Nanobody variants against an acyl carrier protein

The target is an acyl carrier protein from Enterobacterales.

Target sequence: MAIDENEILAYITENYSDRKKPASKDWTFREHFYFVPEELEEMLLDLFTRYHIKYDNFNIDDYFMPEFAWWQFKLRKEWRDRKFKPLTVDMIIESARAGRWLYD

Starting nanobody, numbered sequentially along the chain: QVQLQESGGGLVQAGGSLRLSCTTSGFTFHFGVLSWFRQAPGEEREFVGAIRQFRNKTDYADSVKGRFTISRDNAKNTFYLQMNSLKTEDTAVYYCAKARGRKLVRSAEDYDYWGQGTQVTVSS

The two are predicted to dock like this:
């Protein structure tokens, strides 16, 4: 299937954008998608499967802090100051072109 | 094919600690729900705890809250059960399992794949 960047943006706009605000390549999942973690997981899996992106190397811990239980104070503090990579729509588009996740 | 294999079981004194490992293969480790169950002789399998791989959300049975912690190592496709403050009633065969879906669930019927189990024995 030929990859059409504008089709991917339209799909994201229609299915995942708040009030169908037009999605952009520079949108990040942290700042532009208003999701609880379950919804973010479903969105990523939907995009990976819809656009045939092999994602065995994808690691969510590169992009988002793990959800620690309240009593795991030491672990939460250890992770608090870590820098996380941005996860952008452009990364999805470029990985779709390649047929695999590119950002490991 | 999905495979799970437990290790790290053994004999430990009450009040002690033990860490179980579950090494996995045949599925994308970063998504889905993995769990620990246990079964004492003559009893049904009992939910111990579960982790949703996506962002590490956990759920624990009341009997183990505060004493047991589930964690994971994505590079090794392995998740763990750290058991502290062990009691004799924690004696059981411990199983790791993979859920059919992506929701945190407590019923064994929602888990399609199981390891063979590892014995944990807590002596007084």
């Amino acid at each position: 299937m030929a990859i059409d960047e504008n089709e991917i943006l339209a799909y994201i706009t229609e299915n995942y954008s708040d009030r169908k605000k037009p999605a952009s390549k520079d949108w990040t999942f942290r700042e532009h998608f208003y999701f609880v973690p379950e919804e973010l997981e479903e969105m990523l899996l939907d995009l990976f499967t819809r656009y045939h992106i092999k994602y065995d190397n994808f690691n969510i811990d590169d992009y988002f802090m793990p959800e620690f239980a309240w009593w795991q104070f030491k672990l939460r503090k250890e992770w608090r100051d870590r820098k996380f990579k941005p996860l952008t729509v452009d990364m999805i588009i470029e990985s779709a072109r390649a047929g695999r996740w590119l950002y490991d | 094919q999905v495979q799970l294999q437990e290790s790290g079981g053994g004999l430990v004194q009450a009040g002690g600690s033990l860490r179980l490992s579950c090494t996995t293969s045949g599925f994308t480790f970063h998504f889905g729900v993995l769990s620990w169950f246990r079964q004492a002789p003559g009893e049904e399998r009992e939910f111990v705890g579960a982790i949703r791989q996506f962002r590490n959300k956990t759920d624990y049975a009341d009997s183990v809250k505060g004493r047991f912690t589930i964690s994971r190592d994505n590079a090794k496709n392995t998740f763990y059960l750290q058991m502290n403050s062990l009691k004799t009633e924690d004696t059981a065969v411990y199983y790791c399992a993979k859920a059919r879906g992506r929701k945190l669930v407590r019923s064994a019927e929602d888990y399609d794949y199981w390891g063979q189990g590892t014995q944990v024995t807590v002596s007084s």

All structures and effects on binding described here are computed predictions, not laboratory measurements.

The first mutant changes binder histidine 30 to serine and phenylalanine 31 to isoleucine in CDR1, and asparagine 56 to leucine in CDR2. Their original contacts are unknown because the starting design cannot be placed reliably on the target. Next to the start, which serves as the running best, this variant is predicted to bind worse. Its placement is also uncertain, so no contact explains the loss.

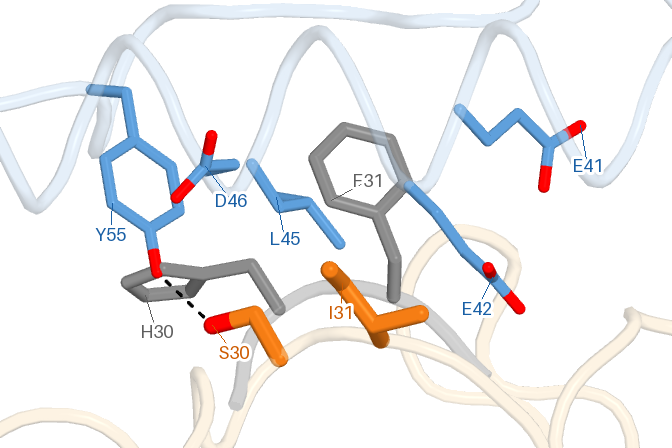
Binder changes phenylalanine 31 to isoleucine and histidine 30 to serine are overlaid near target Glu41, Leu45 and Tyr55, with old side chains gray, new ones orange and target residues blue. Here and below, any dashes link polar atoms that lie close in one sampled model; the text counts only contacts that most of the models share.

The second mutant changes binder histidine 30 to leucine, lysine 57 to serine and glycine 101 to threonine, one in each CDR and all without known partners. Following these changes, the target is expected to be bound less well than by the running best. No dependable binding geometry emerges.

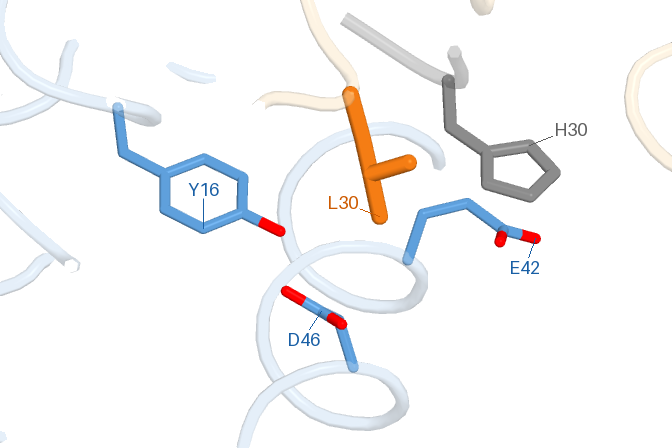
Binder histidine 30 to leucine is overlaid near target Tyr16, Glu42 and Asp46.

The third mutant changes binder threonine 28 to glutamine, histidine 30 to phenylalanine and arginine 55 to proline, again from undefined contacts. Predicted recognition of the target is poorer, and the interface remains unresolved. Every mutant so far replaces binder His30, but none isolates its effect.

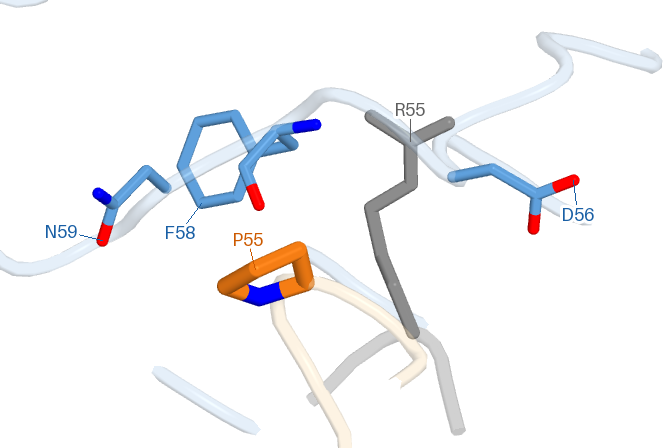
Binder arginine 55 to proline is overlaid near target Asp56, Phe58 and Asn59.

The next mutant changes binder arginine 52 to lysine, at a CDR2 position with no established contacts. Against the target, it is predicted to perform better than the running best, and the change is kept. The binder now adopts a defined position, with Lys52 forming a salt bridge to target Glu41. Both side chains are positive, so the gain may reflect a better fit of lysine's compact amino group.

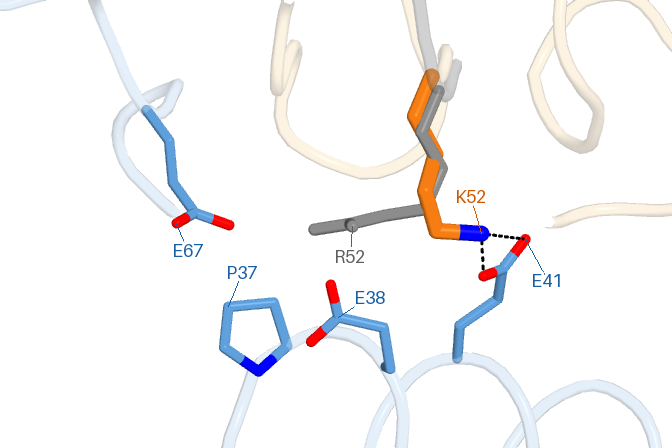
Binder arginine 52 to lysine is shown with target Pro37, Glu38, Glu41 and Glu67.

On that background, binder threonine 28 to aspartate, arginine 55 to leucine and asparagine 56 to glycine are combined. Thr28 touches target Tyr55 and hydrogen-bonds to target Asp56. Arg55 lies against target Pro37, Ile60 and Phe64 and bonds to the backbone at Met65 and Glu67, while binder Asn56 touches target Pro66. The expectation is that the combination strengthens binding, and all three changes are carried forward. Asp28 now hydrogen-bonds to target Tyr55, and Leu55 keeps the nonpolar contacts and the backbone bond to Glu67. Gly56 only grazes that target glutamate, against which binder Leu55 and Lys57 now rest. Leucine plausibly suits the hydrophobic patch, although no single change can be credited.

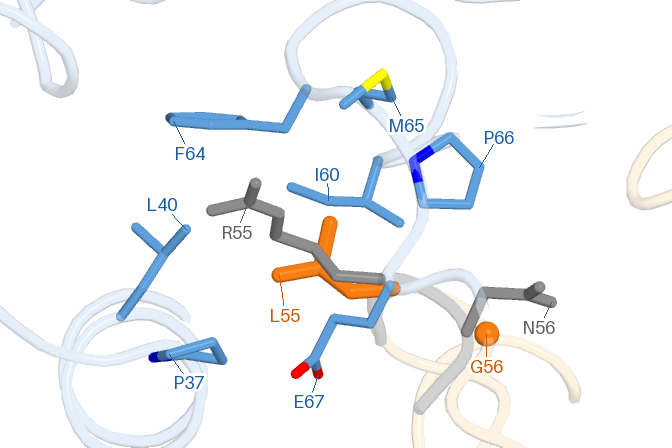
Binder arginine 55 to leucine and asparagine 56 to glycine are shown with target Pro37, Ile60, Phe64, Pro66 and Glu67.

Binder lysine 103 to aspartate reverses the charge of a CDR3 residue that has no stable target contact. Next to the running best, the mutant is predicted to bind about equally well, and it is not adopted. Asp103 also finds no lasting partner, which probably explains the tolerance.

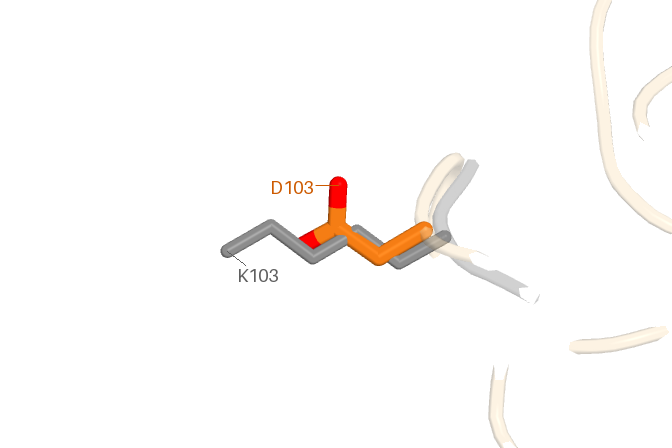
Binder lysine 103 to aspartate is shown with no target residue close enough to draw.

Binder phenylalanine 31 to leucine replaces a ring that sits against target Glu41, Leu45, Phe48 and Tyr55. Following this change, the target is expected to be bound far worse than by the running best. The complex no longer has a reliable arrangement. Since leucine is also hydrophobic, this surface probably needs the size or flat aromatic face of phenylalanine.

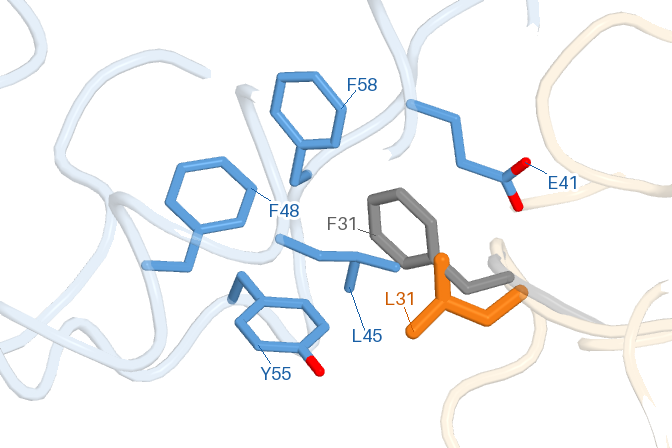
Binder phenylalanine 31 to leucine is overlaid on the earlier complex near target Glu41, Leu45, Phe48 and Tyr55.

Binder phenylalanine 54 to histidine alters a CDR2 residue that contacts target Leu40, Glu41, Leu44 and Ile60. In this mutant, modelled recognition of the target is far poorer. His54 hydrogen-bonds to the target backbone at Pro37 and Glu41 but loses Leu44. The new bonds apparently cannot compensate for placing a smaller, more polar ring among aliphatic side chains.

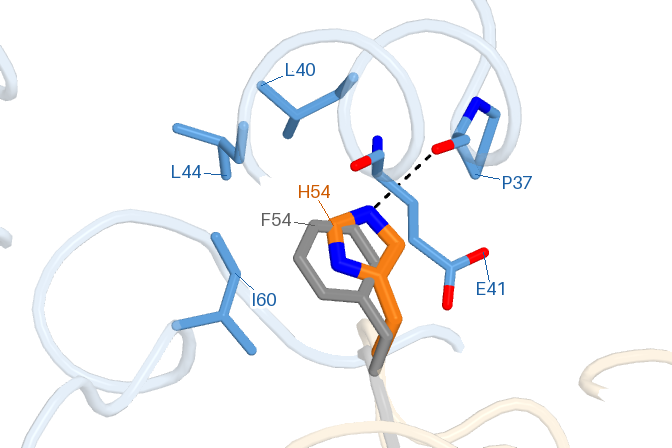
Binder phenylalanine 54 to histidine is shown with target Pro37, Leu40, Glu41, Leu44 and Ile60.

Binder glutamine 53 to proline affects a neighboring residue that only brushes target Ile60. Against the target, the mutant is predicted to outperform the running best, and it takes over that role. Pro53 makes no persistent contact itself. Elsewhere, binder His30 trades a bond to the backbone of target Asp56 for one to that of Ile60, binder Thr69 reaches target Gln72, and binder Arg102 gains a salt bridge to target Glu42. Binder Leu55 loses its packing against target Phe64 and Glu67. Proline may act indirectly, stiffening CDR2 and adjusting how the binder sits.

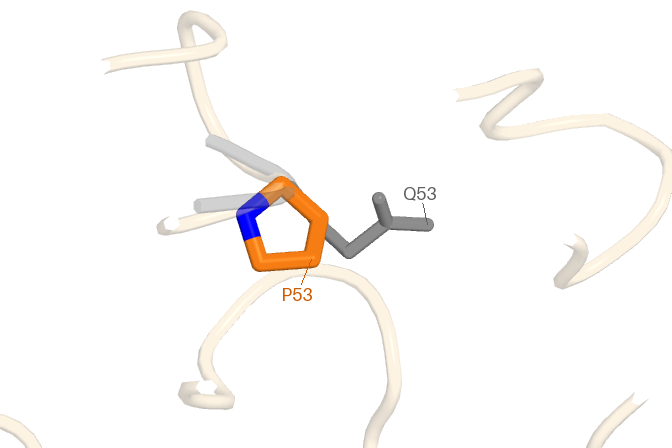
Binder glutamine 53 to proline is shown with no target residue within drawing range.

Binder phenylalanine 54 to lysine puts a flexible, positive chain in place of the ring touching target Leu40, Glu41, Leu44 and Ile60. The prediction is that this greatly weakens binding. The mutant has no dependable placement, and burying a charge probably costs more than any attraction to target Glu41 returns.

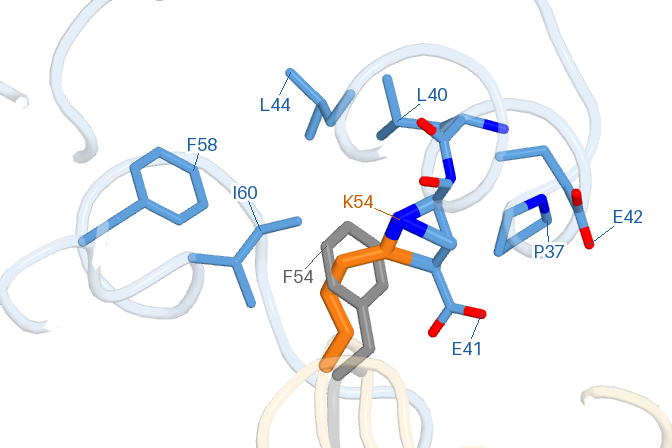
Binder phenylalanine 54 to lysine is shown with target Leu40, Glu41, Leu44 and Ile60.

Binder arginine 102 to methionine replaces a CDR3 residue that forms salt bridges with target Glu41 and Glu42 and leans on Leu45. Next to the running best, the mutant is computed to bind worse. Met102 touches target Glu41 and Leu45, but the salt bridges disappear, as does the contact of binder Thr69 with target Gln72. Nonpolar contact alone seems a poor substitute for charge pairing here.

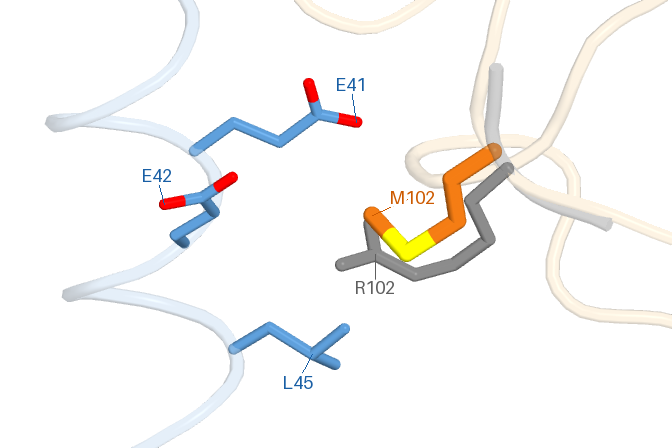
Binder arginine 102 to methionine is shown with target Glu41, Glu42 and Leu45.

Another mutant changes binder aspartate 28 to serine, phenylalanine 31 to leucine and glycine 56 to serine. On the target, Asp28 bonds to Tyr55, Phe31 meets Glu41, Leu45, Phe48 and Tyr55, and Gly56 skims Glu67. Following these changes, the target is expected to be bound far less well than by the running best. No new contacts can be assigned with confidence. Leu31 could account for the loss, given its earlier effect alone, so the serines cannot be judged.

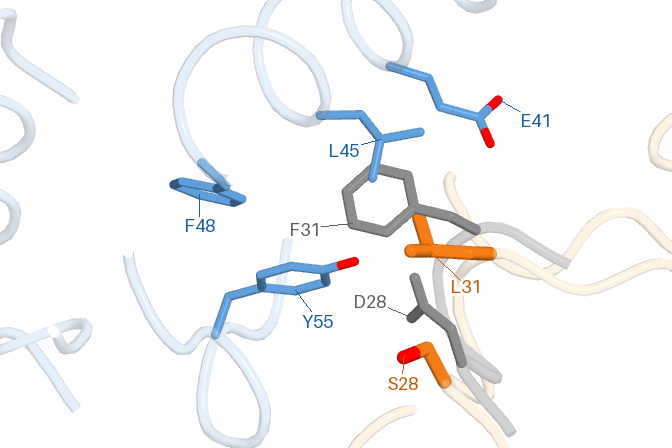
Binder phenylalanine 31 to leucine and aspartate 28 to serine are shown with target Glu41, Leu45, Phe48 and Tyr55.

Binder phenylalanine 54 to arginine returns to the site formed by target Leu40, Glu41, Leu44 and Ile60. Predicted recognition is far poorer than with the running best, and the binding geometry becomes uncertain. As with lysine, a charged group appears ill suited to this largely nonpolar site.

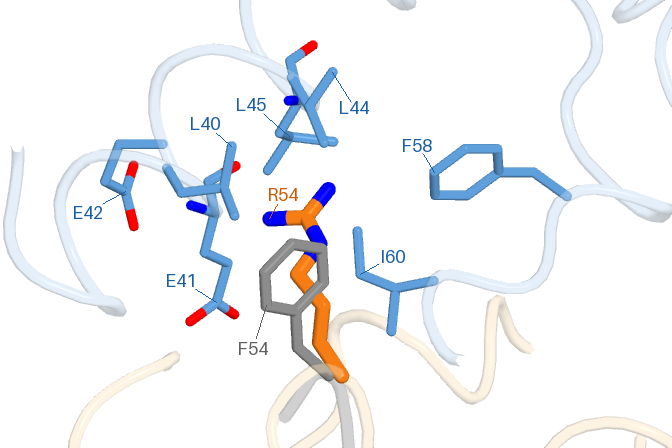
Binder phenylalanine 54 to arginine is overlaid on the earlier complex near target Leu40, Glu41, Leu44 and Ile60.

The next mutant combines binder phenylalanine 54 to methionine, lysine 57 to histidine and arginine 102 to glutamate. Phe54 occupies that same site, Lys57 pairs with target Glu38 and touches Glu67, and Arg102 pairs with target Glu41 and Glu42. Against the target, the mutant is predicted to perform far worse than the running best. It yields no trustworthy interface. Loss of the ring, loss of salt bridges and repulsion between binder Glu102 and the target glutamates may all contribute.

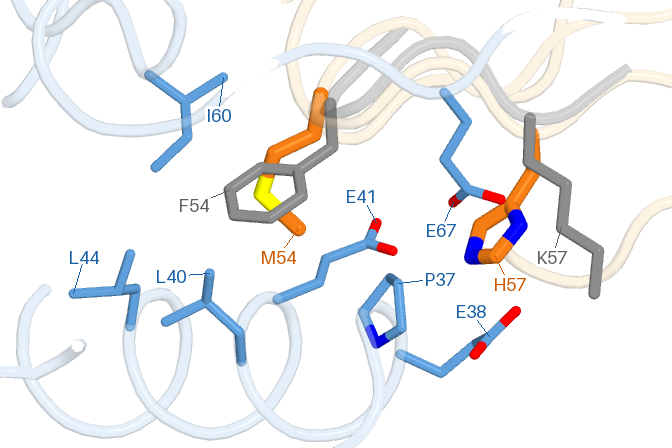
Binder phenylalanine 54 to methionine and lysine 57 to histidine are overlaid on the earlier complex near target Glu38, Leu40, Leu44, Ile60 and Glu67.

Binder phenylalanine 54 to tyrosine adds a hydroxyl to the ring beside target Leu40, Glu41, Leu44 and Ile60. The expectation is that this weakens binding, though less severely than the preceding replacements here. Tyr54 bonds to the backbone of target Glu41 but loses Leu44, and binder Arg102 loses its salt bridge to Glu41. The ring probably preserves part of the fit while the hydroxyl disturbs its seating.

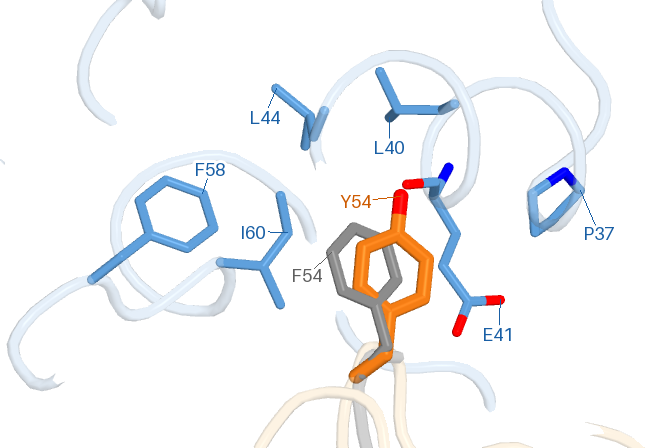
Binder phenylalanine 54 to tyrosine is shown with target Leu40, Glu41, Leu44 and Ile60.

Binder arginine 102 to phenylalanine substitutes a ring for the side chain engaging target Glu41, Glu42 and Leu45. Next to the running best, the mutant is predicted to bind worse. Phe102 holds no stable contact, and binder Thr69 again loses target Gln72. Together with the methionine result, this suggests that the position needs positive charge more than hydrophobic bulk.

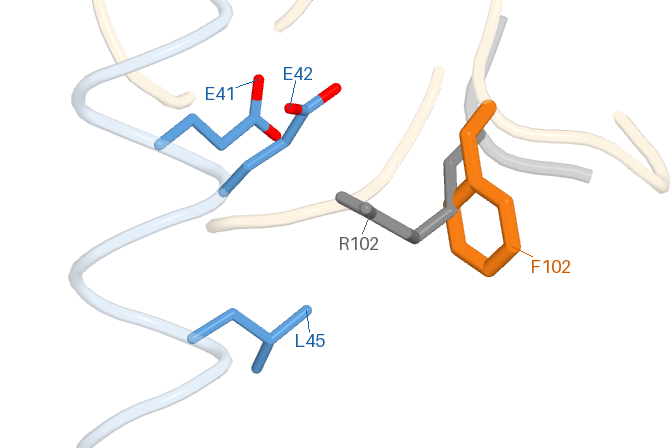
Binder arginine 102 to phenylalanine is shown with target Glu41, Glu42 and Leu45.

Binder lysine 57 to tyrosine replaces the residue that forms a salt bridge with target Glu38 and rests against Glu67. Following this change, the target is expected to be bound far worse than by the running best. The binder can no longer be placed reliably, perhaps because a bulky neutral ring cannot complement the two acidic side chains.

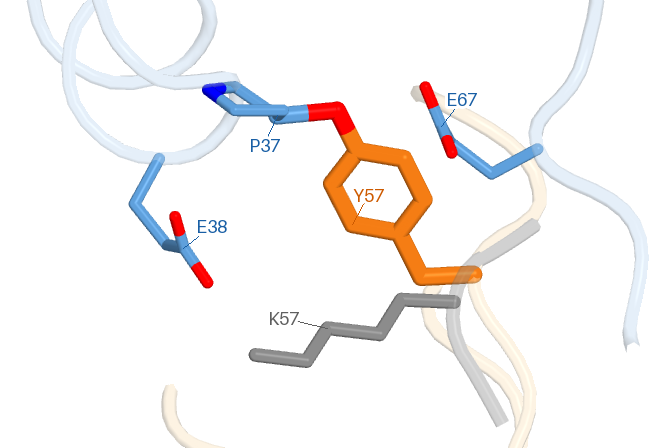
Binder lysine 57 to tyrosine is shown with target Pro37, Glu38 and Glu67.

Binder phenylalanine 54 to glutamate introduces an acid where the ring contacts target Leu40, Glu41, Leu44 and Ile60. In this mutant, computed recognition is far poorer, and no well-defined complex remains. The carboxylate is probably both costly to bury and repelled by target Glu41.

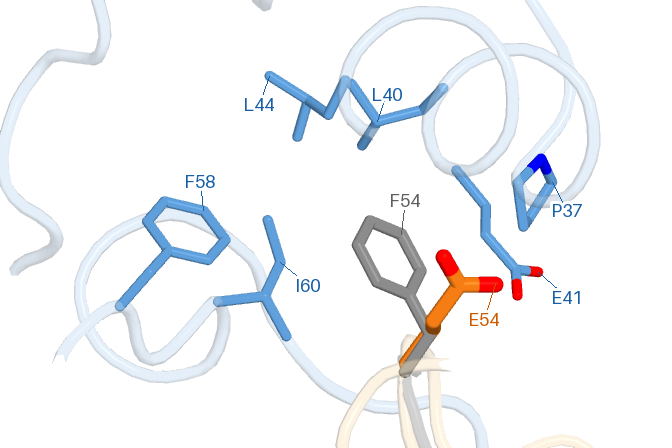
Binder phenylalanine 54 to glutamate is overlaid on the earlier complex near target Leu40, Glu41, Leu44 and Ile60.

The best design overall differs from the start by carrying Asp28, Lys52, Pro53, Leu55 and Gly56, and it is predicted to bind far better, with a confidently modelled interface.

Its sequence is: QVQLQESGGGLVQAGGSLRLSCTTSGFDFHFGVLSWFRQAPGEEREFVGAIKPFLGKTDYADSVKGRFTISRDNAKNTFYLQMNSLKTEDTAVYYCAKARGRKLVRSAEDYDYWGQGTQVTVSS

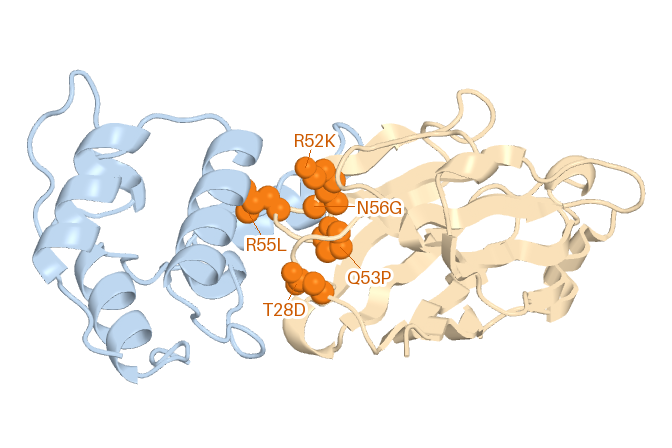
The whole complex is shown with the target pale blue, the binder pale orange and side chains that differ from the start as orange spheres.

The predictions favor a binder that combines aromatic packing with positive charges. Binder Phe31 covers target Leu45, Phe48 and Tyr55, while binder Phe54 covers target Leu40, Leu44 and Ile60, and no tested replacement matches either ring. Binder Lys52, Lys57 and Arg102 pair with the acidic target helix bearing Glu38, Glu41 and Glu42. Lysine is preferred to arginine at binder position 52, and proline to glutamine at 53, possibly for loop shape.

Supporting contacts, not tested individually, join binder Asp28 to target Tyr55, binder His30 to the target backbone at Phe58 and Ile60, and binder Leu55 to target Pro37 and Ile60. In the binder framework, Tyr60 and Thr69 meet target Trp71, and Arg72 pairs with target Asp61. The predictions disfavor a smaller aliphatic residue at binder position 31, polar or charged groups at 54, and removal of the positive side chains at 57 and 102.